# Side-chain changes in a nanobody against a pRiA4b Orf3-like protein

The target was a plasmid pRiA4b Orf3-like domain-containing protein. Its site consisted mainly of loops and adjoining strands, where acidic residues lay among aromatic side chains and glycines.

Target sequence: MSLNTTAVRIKVSLKDVKPEVMRRLVVPVTLRLDRLHLTLQAAFGWTNSHLFEFFAGEVRWGIPDPDGDFGPQPIDARKARLSDIVQETGAKTIHYLYDFGDSWDHVIKLEKWFDNTTTEGLPLLLEAAGRCPPEDVGGAPGYAEYLDAIGDPAHPEHHHMRLWGPERFDPNVVDWTALEAAVNALSGGWKPRRRSTRLT

Starting nanobody (VHH) sequence: QLQLVESGGGLVQAGGSLRLSCTASGSGSVMGWFRQGPGKEREFVASILWRIGLTYYVDSVKGRFTISRDNAKNTLYLQMNSLKSEDTAVYYCAAMTSSKIYRYQHWGKGTRVTVSS

The predicted pose of the binder on its target:
Amino acid sequence: MSLNTTAVRIKVSLKDVKPEVMRRLVVPVTLRLDRLHLTLQAAFGWTNSHLFEFFAGEVRWGIPDPDGDFGPQPIDARKARLSDIVQETGAKTIHYLYDFGDSWDHVIKLEKWFDNTTTEGLPLLLEAAGRCPPEDVGGAPGYAEYLDAIGDPAHPEHHHMRLWGPERFDPNVVDWTALEAAVNALSGGWKPRRRSTRLT
Amino acid sequence: QLQLVESGGGLVQAGGSLRLSCTASGSGSVMGWFRQGPGKEREFVASILWRIGLTYYVDSVKGRFTISRDNAKNTLYLQMNSLKSEDTAVYYCAAMTSSKIYRYQHWGKGTRVTVSS
Repeated sequence: MSLNTTAVRIKVSLKDVKPEVMRRLVVPVTLRLDRLHLTLQAAFGWTNSHLFEFFAGEVRWGIPDPDGDFGPQPIDARKARLSDIVQETGAKTIHYLYDFGDSWDHVIKLEKWFDNTTTEGLPLLLEAAGRCPPEDVGGAPGYAEYLDAIGDPAHPEHHHMRLWGPERFDPNVVDWTALEAAVNALSGGWKPRRRSTRLT
Repeated sequence: QLQLVESGGGLVQAGGSLRLSCTASGSGSVMGWFRQGPGKEREFVASILWRIGLTYYVDSVKGRFTISRDNAKNTLYLQMNSLKSEDTAVYYCAAMTSSKIYRYQHWGKGTRVTVSS
């Protein structure tokens, strides 16, 4: 099975978030991790306004910051592929951390591997459940408090949180058409570039 | 604007233990410990994602040091066990308040740790 044509079905869920927020996709195993980041941003409906990191066990991939006095640097996600995580760690579960403050932990399960004669049309969104939490709501604990507040008119923060958050937020309603379109826009833009060794 | 005050430094014999504390005037999104030994550059020791408790360590302290926090007290801790002379340094508490840049914006004045052989 050639890695160049190998795809994997992945299930991606927000850890500790209720109701469940989950996306299922098919991605090339050779997809770069910076592109997997953008795929997950589109599939969930995040705004790509915060830092991210992938990790499996003790190994991390992200955007290195060589300036100053920061700690150990991640492996550069722009130079690594999903297949590299599997080869480096043997992992069937990968974590995608978005927003180090809110600390949204996306648990990625690698489900089914198959040979796809081309990776054209990938990534592809297959399934979506649960609305993505609002940006900057305070992570999983803040989101639980947010839902309690907007769902109870007697809650002290009821009116404040309804004004703060999206109009008529319903955690169970997914705008499938919008999410599918956002993912499709990425796969359409990432077609393999044909290399020519002869100019005509 | 965010103030960080370290405490708990002192003189300890090699093989001993020490617990550092850092009291913060508010919450950071990521908090950490750095240290600067004699004649050396400041180096990362450990960090914790405040909201979920996920931790990171430099290899030289893994298994010996434990970073932790108390959300109710806005206090960061560093438990240092099996101390070595190489751990002698001024230890700094640091906080990151922006989630868009992986940089520490706020620093304490430090607490001195001396490990005698």

Residues are numbered sequentially along each chain, not by an antibody scheme. All structures and effects on binding were computed, and none was measured. Each candidate carried one change to the working design, the best design up to that point.

## 1. Leu54Arg

Leu54Arg was predicted to be a large improvement. Binder Leu54 had rested against Phe55 on a target strand. Arginine kept that contact and added a salt bridge to target Glu53, which probably outweighed the nearby positive charge of target Arg60. Elsewhere, binder Val30 met target Phe100, and the backbone of binder Tyr104 hydrogen-bonded to target Asp69. The change entered the working design.

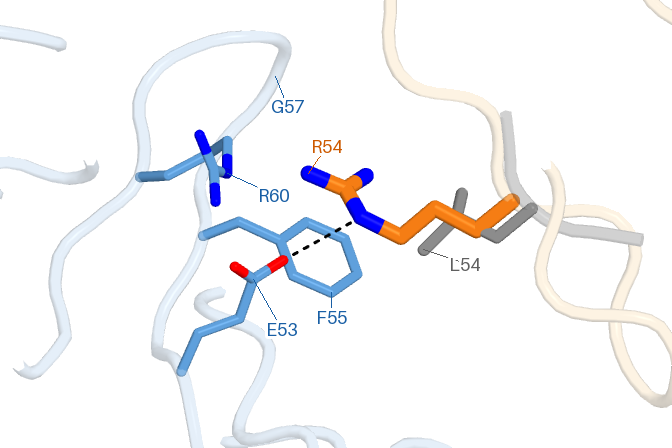
Leu54Arg, with the old side chain in gray, the new one in orange, and target Glu53, Phe55 and Arg60 in blue. Dashes in these pictures mark polar contacts in a single prediction; the text follows the consensus of the predictions, so the two can differ.

## 2. Leu49Phe

According to the structural model, Leu49Phe left binding essentially unaffected. Both side chains lay against target Leu97 and Phe100, suggesting that leucine already covered this hydrophobic patch adequately. Leucine was retained.

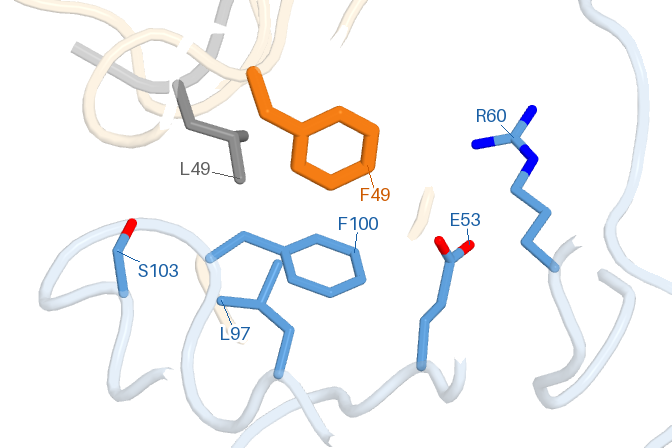
Leu49Phe beside target Leu97 and Phe100.

## 3. Tyr102Pro

With Tyr102Pro, the complex was expected to form about as readily as before. Binder Tyr102 had touched target Leu51, Phe70 and Phe100. Proline kept only Phe70 of these but made a main-chain hydrogen bond with target Asp69, while binder Lys100 gained a salt bridge to target Asp136. Gains and losses may have cancelled, and the change was not adopted.

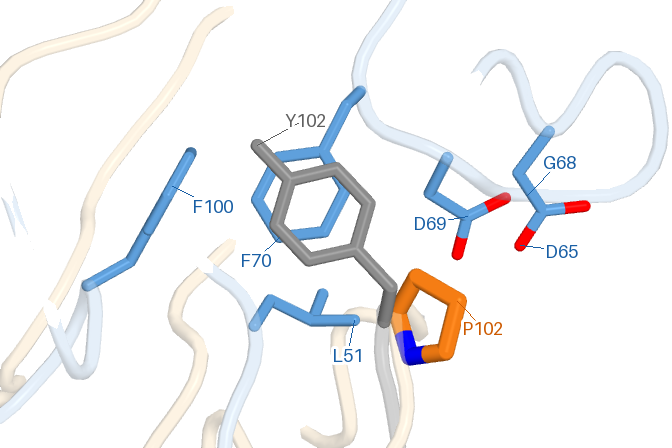
Tyr102Pro with target Leu51, Asp69, Phe70 and Phe100.

## 4. Tyr56Val

Following Tyr56Val, the target was predicted to be bound less well than by the working design. Binder Tyr56 had hydrogen-bonded to target Glu53 and lain against it, Arg60 and Phe70. Valine touched target Arg60 and Pro72 but lost Glu53 and Phe70, presumably because it is shorter and has no hydroxyl. Tyrosine stayed.

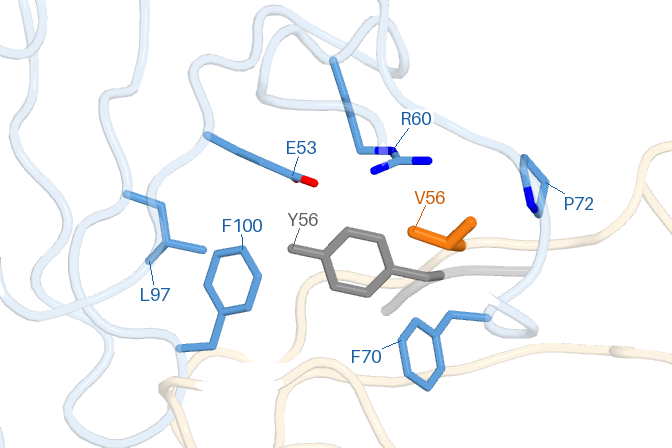
Tyr56Val with target Glu53, Arg60, Phe70 and Pro72.

## 5. Arg51Asp

The Arg51Asp candidate behaved in the model as a severely compromised binder. Binder Arg51 had hydrogen-bonded to the backbone of target Gly101 and Gly138 and leaned on Asp102 and Gly138. Aspartate only grazed these loops. The lost contact, together with a negative charge near target Asp102, probably explained the penalty. The change was discarded.

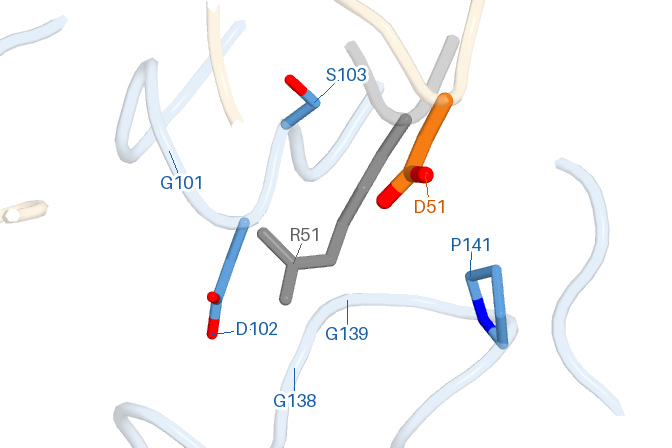
Arg51Asp near target Gly101, Asp102 and Gly138.

## 6. Tyr56Glu

Once Tyr56Glu was made, the binder was expected to grip the target far more loosely than the working design did. Glutamate formed a salt bridge with target Arg60 but gave up the tyrosine's contacts with target Glu53 and Phe70. Repulsion from Glu53 may have made this costlier than valine, despite the new ion pair. The working design was unchanged.

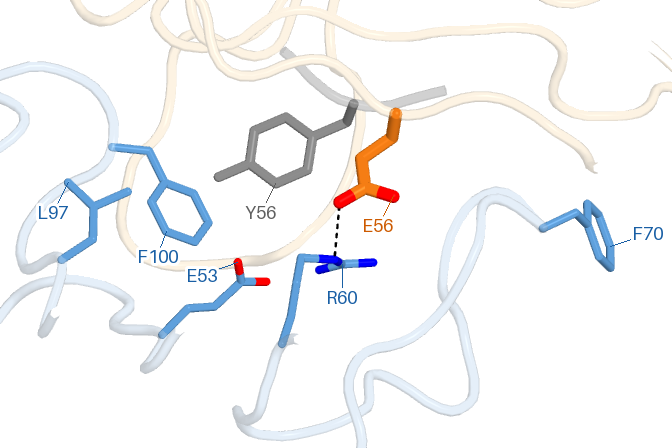
Tyr56Glu beside target Glu53, Arg60 and Phe70.

## 7. Tyr56Gln

Tyr56Gln was predicted to impair binding. Glutamine hydrogen-bonded to target Arg60, yet the contacts with target Glu53 and Phe70 were again lost. The neutral amide cost less than glutamate, consistent with an added penalty for negative charge here. It was not carried forward.

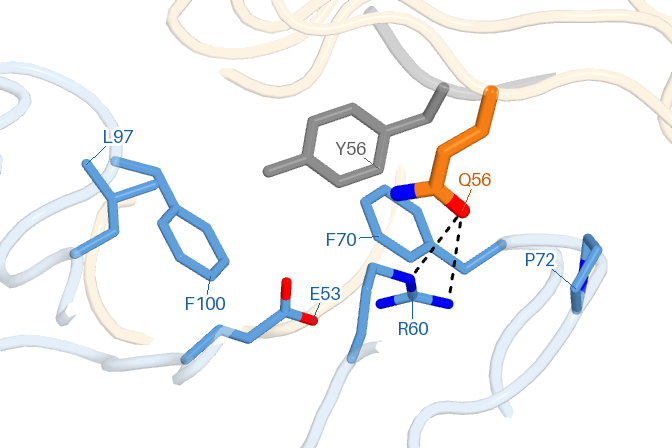
Tyr56Gln with target Glu53, Arg60 and Phe70.

## 8. Tyr56Arg

In the structural model, Tyr56Arg decreased binding. The new arginine lay against the like-charged target Arg60, and binder Arg54 lost its salt bridge to target Glu53. Hydrophobic, acidic, neutral polar and basic replacements had all fallen short, suggesting that tyrosine's value lay in reaching target Glu53 and Phe70 together. It was kept.

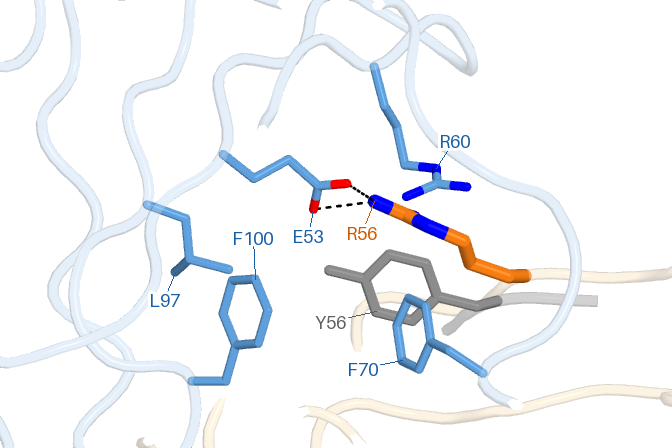
Tyr56Arg near target Glu53, Arg60 and Phe70.

## 9. Met96Ala

With Met96Ala, the complex was expected to form less readily. Binder Met96 had made no persistent contact with the target, whereas alanine touched target Phe70, so the local contacts did not explain the result. Methionine may have supported the binding surface from within; binder Leu49, for example, lost contact with target Leu97. The change was rejected.

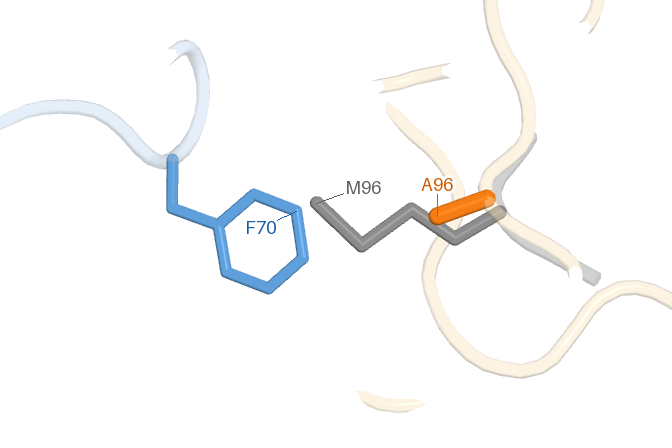
Met96Ala beside target Phe70.

## 10. Tyr104Phe

After Tyr104Phe, the target was predicted to be bound about as well as before. Phenylalanine preserved the backbone hydrogen bond and packing with target Asp69 and also touched target Phe70. The hydroxyl therefore seemed dispensable, although the working design kept tyrosine.

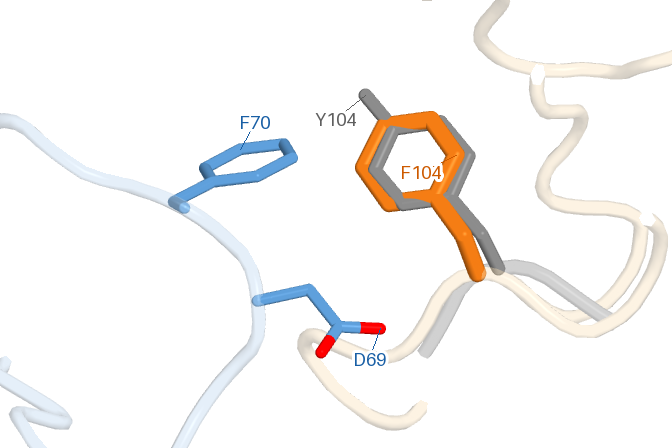
Tyr104Phe with target Asp69 and Phe70.

## 11. Ser29Lys

The Ser29Lys candidate was modelled as roughly equivalent to the working design. Both residues touched target Gly101, and the added charge found no salt-bridge partner. Serine remained.

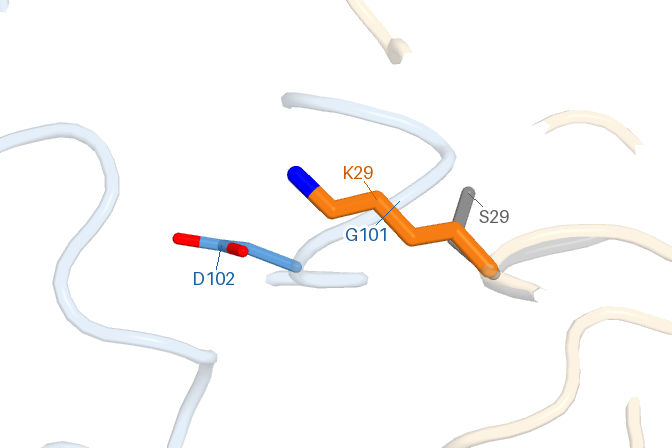
Ser29Lys near target Gly101 and Asp102.

## 12. Ser99Thr

Once Ser99Thr was made, the binder was expected to hold the target more tightly. Serine had hydrogen-bonded to target His50. Threonine instead bonded to the backbone of target Gly101 and nestled against Phe100 and Gly101, its extra methyl group plausibly improving the fit to this loop. The change joined Leu54Arg in the working design.

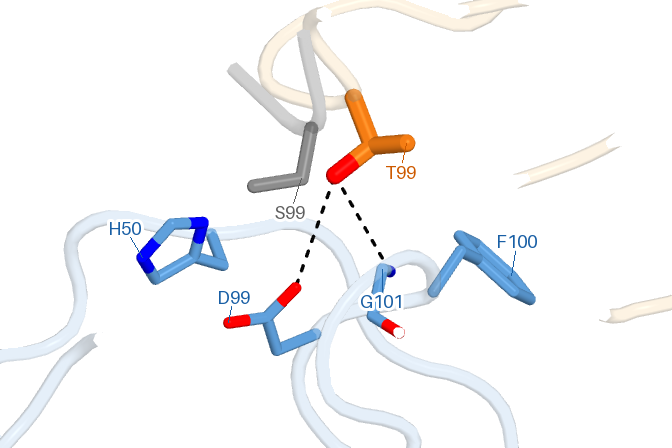
Ser99Thr with target His50, Asp99, Phe100 and Gly101.

## 13. Tyr104Asn

The prediction for Tyr104Asn was impaired binding. Asparagine lost both the packing and the backbone hydrogen bond with target Asp69 and found no lasting replacement, and the binder shifted on the target. Since phenylalanine had been tolerated, the aromatic ring probably helped to seat this segment. The change was set aside.

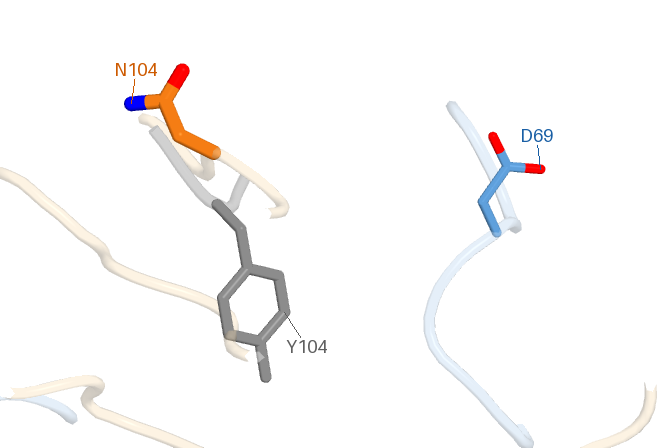
Tyr104Asn beside target Asp69.

## 14. Arg51Ile

According to the model, Arg51Ile increased binding. Isoleucine gave up the hydrogen bonds to the backbone of target Gly101 and Gly138, but stayed against Asp102 and reached Pro141 in a target helix. Those bonds thus appeared replaceable by nonpolar contact, and aspartate had more likely suffered from its charge and poor packing. Isoleucine was carried forward.

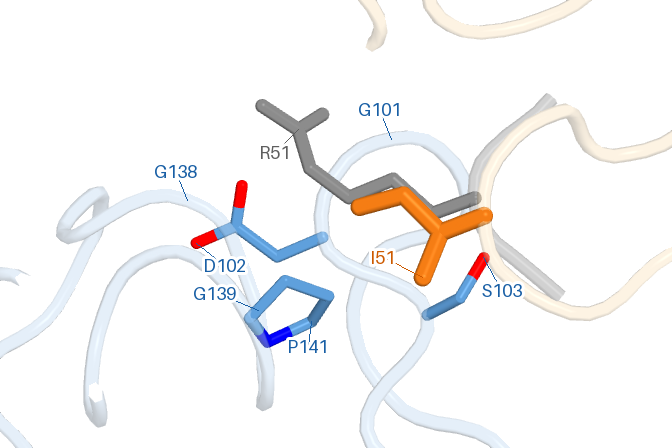
Arg51Ile with target Gly101, Asp102, Gly138 and Pro141.

## 15. Thr99Met

With Thr99Met, the complex was predicted to form about as readily as with the working design. There, binder Thr99 hydrogen-bonded to target Asp99 as well as to the Gly101 backbone. Methionine lost both bonds but still covered target Phe100 and Gly101, suggesting that packing could suffice at this position. Threonine was retained.

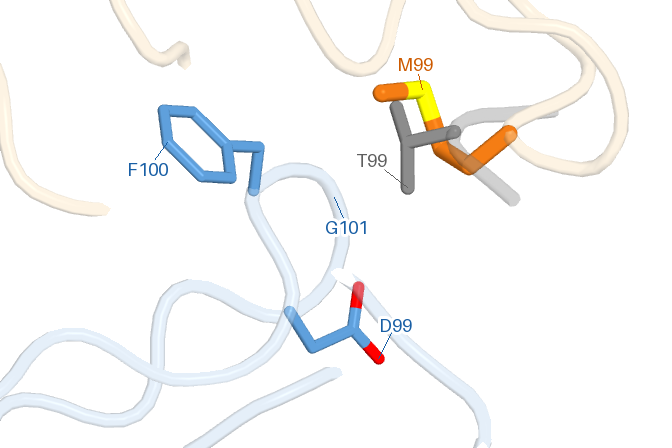
Thr99Met near target Asp99, Phe100 and Gly101.

## 16. Lys100Gln

Following Lys100Gln, the target was expected to be bound about equally well. Binder Lys100 had only brushed target Ser49, His50 and Leu51. Glutamine gained a hydrogen bond to His50, which may have offered little over bonding to water. The change was not adopted.

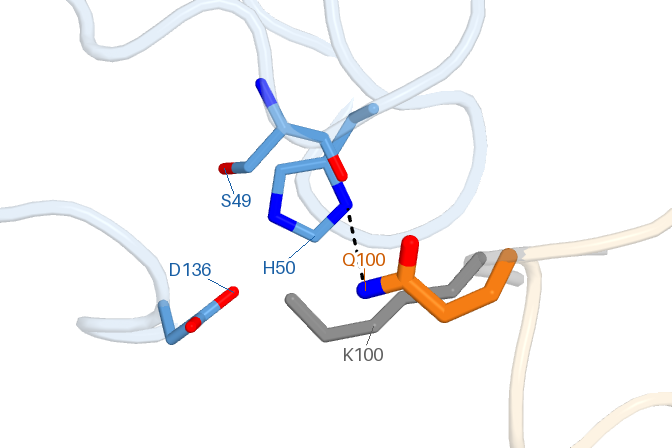
Lys100Gln with target Ser49, His50 and Asp136.

## The final design and the target's preferences

The best design combined Arg51Ile, Leu54Arg and Ser99Thr. It was predicted to bind far better than the starting nanobody, and its interface was modelled with confidence.

Final sequence: QLQLVESGGGLVQAGGSLRLSCTASGSGSVMGWFRQGPGKEREFVASILWIIGRTYYVDSVKGRFTISRDNAKNTLYLQMNSLKSEDTAVYYCAAMTSTKIYRYQHWGKGTRVTVSS

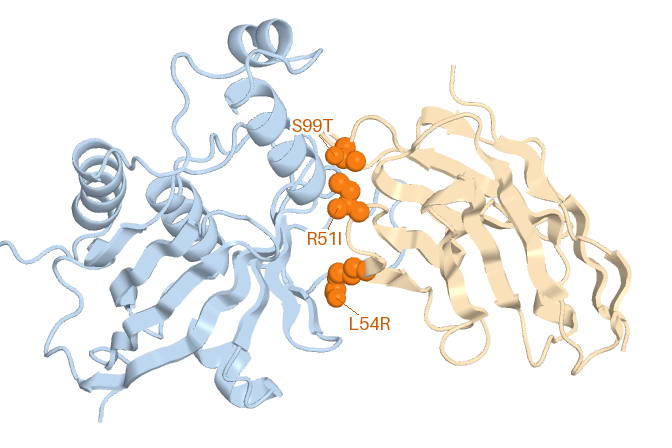
The whole final complex, with the target in pale blue, the binder in pale orange, and binder Ile51, Arg54 and Thr99 side chains as orange spheres.

Against the target's strands, the predictions favored arginine at binder position 54 and tyrosine at 56, both engaging target Glu53. Near target Asp102 and Pro141, they favored nonpolar isoleucine at binder position 51. Binder position 99 was best served by a side chain that fitted against target Phe100 and Gly101, whether threonine or methionine, and position 104 by an aromatic ring beside target Asp69. Binder Val30, Leu49 and Tyr102 surrounded target Phe100, while binder Phe34, Arg42 and Phe44, which were never varied, held the target loop from Asp69 to Pro72. Binder positions 29, 49, 100 and 102 each tolerated the one alternative tried.

The predictions most strongly disfavored acidic residues at binder positions 51 and 56, both near target carboxylates. They also argued against the other replacements of binder Tyr56, the loss of the ring at position 104, and the shortening of Met96 to alanine.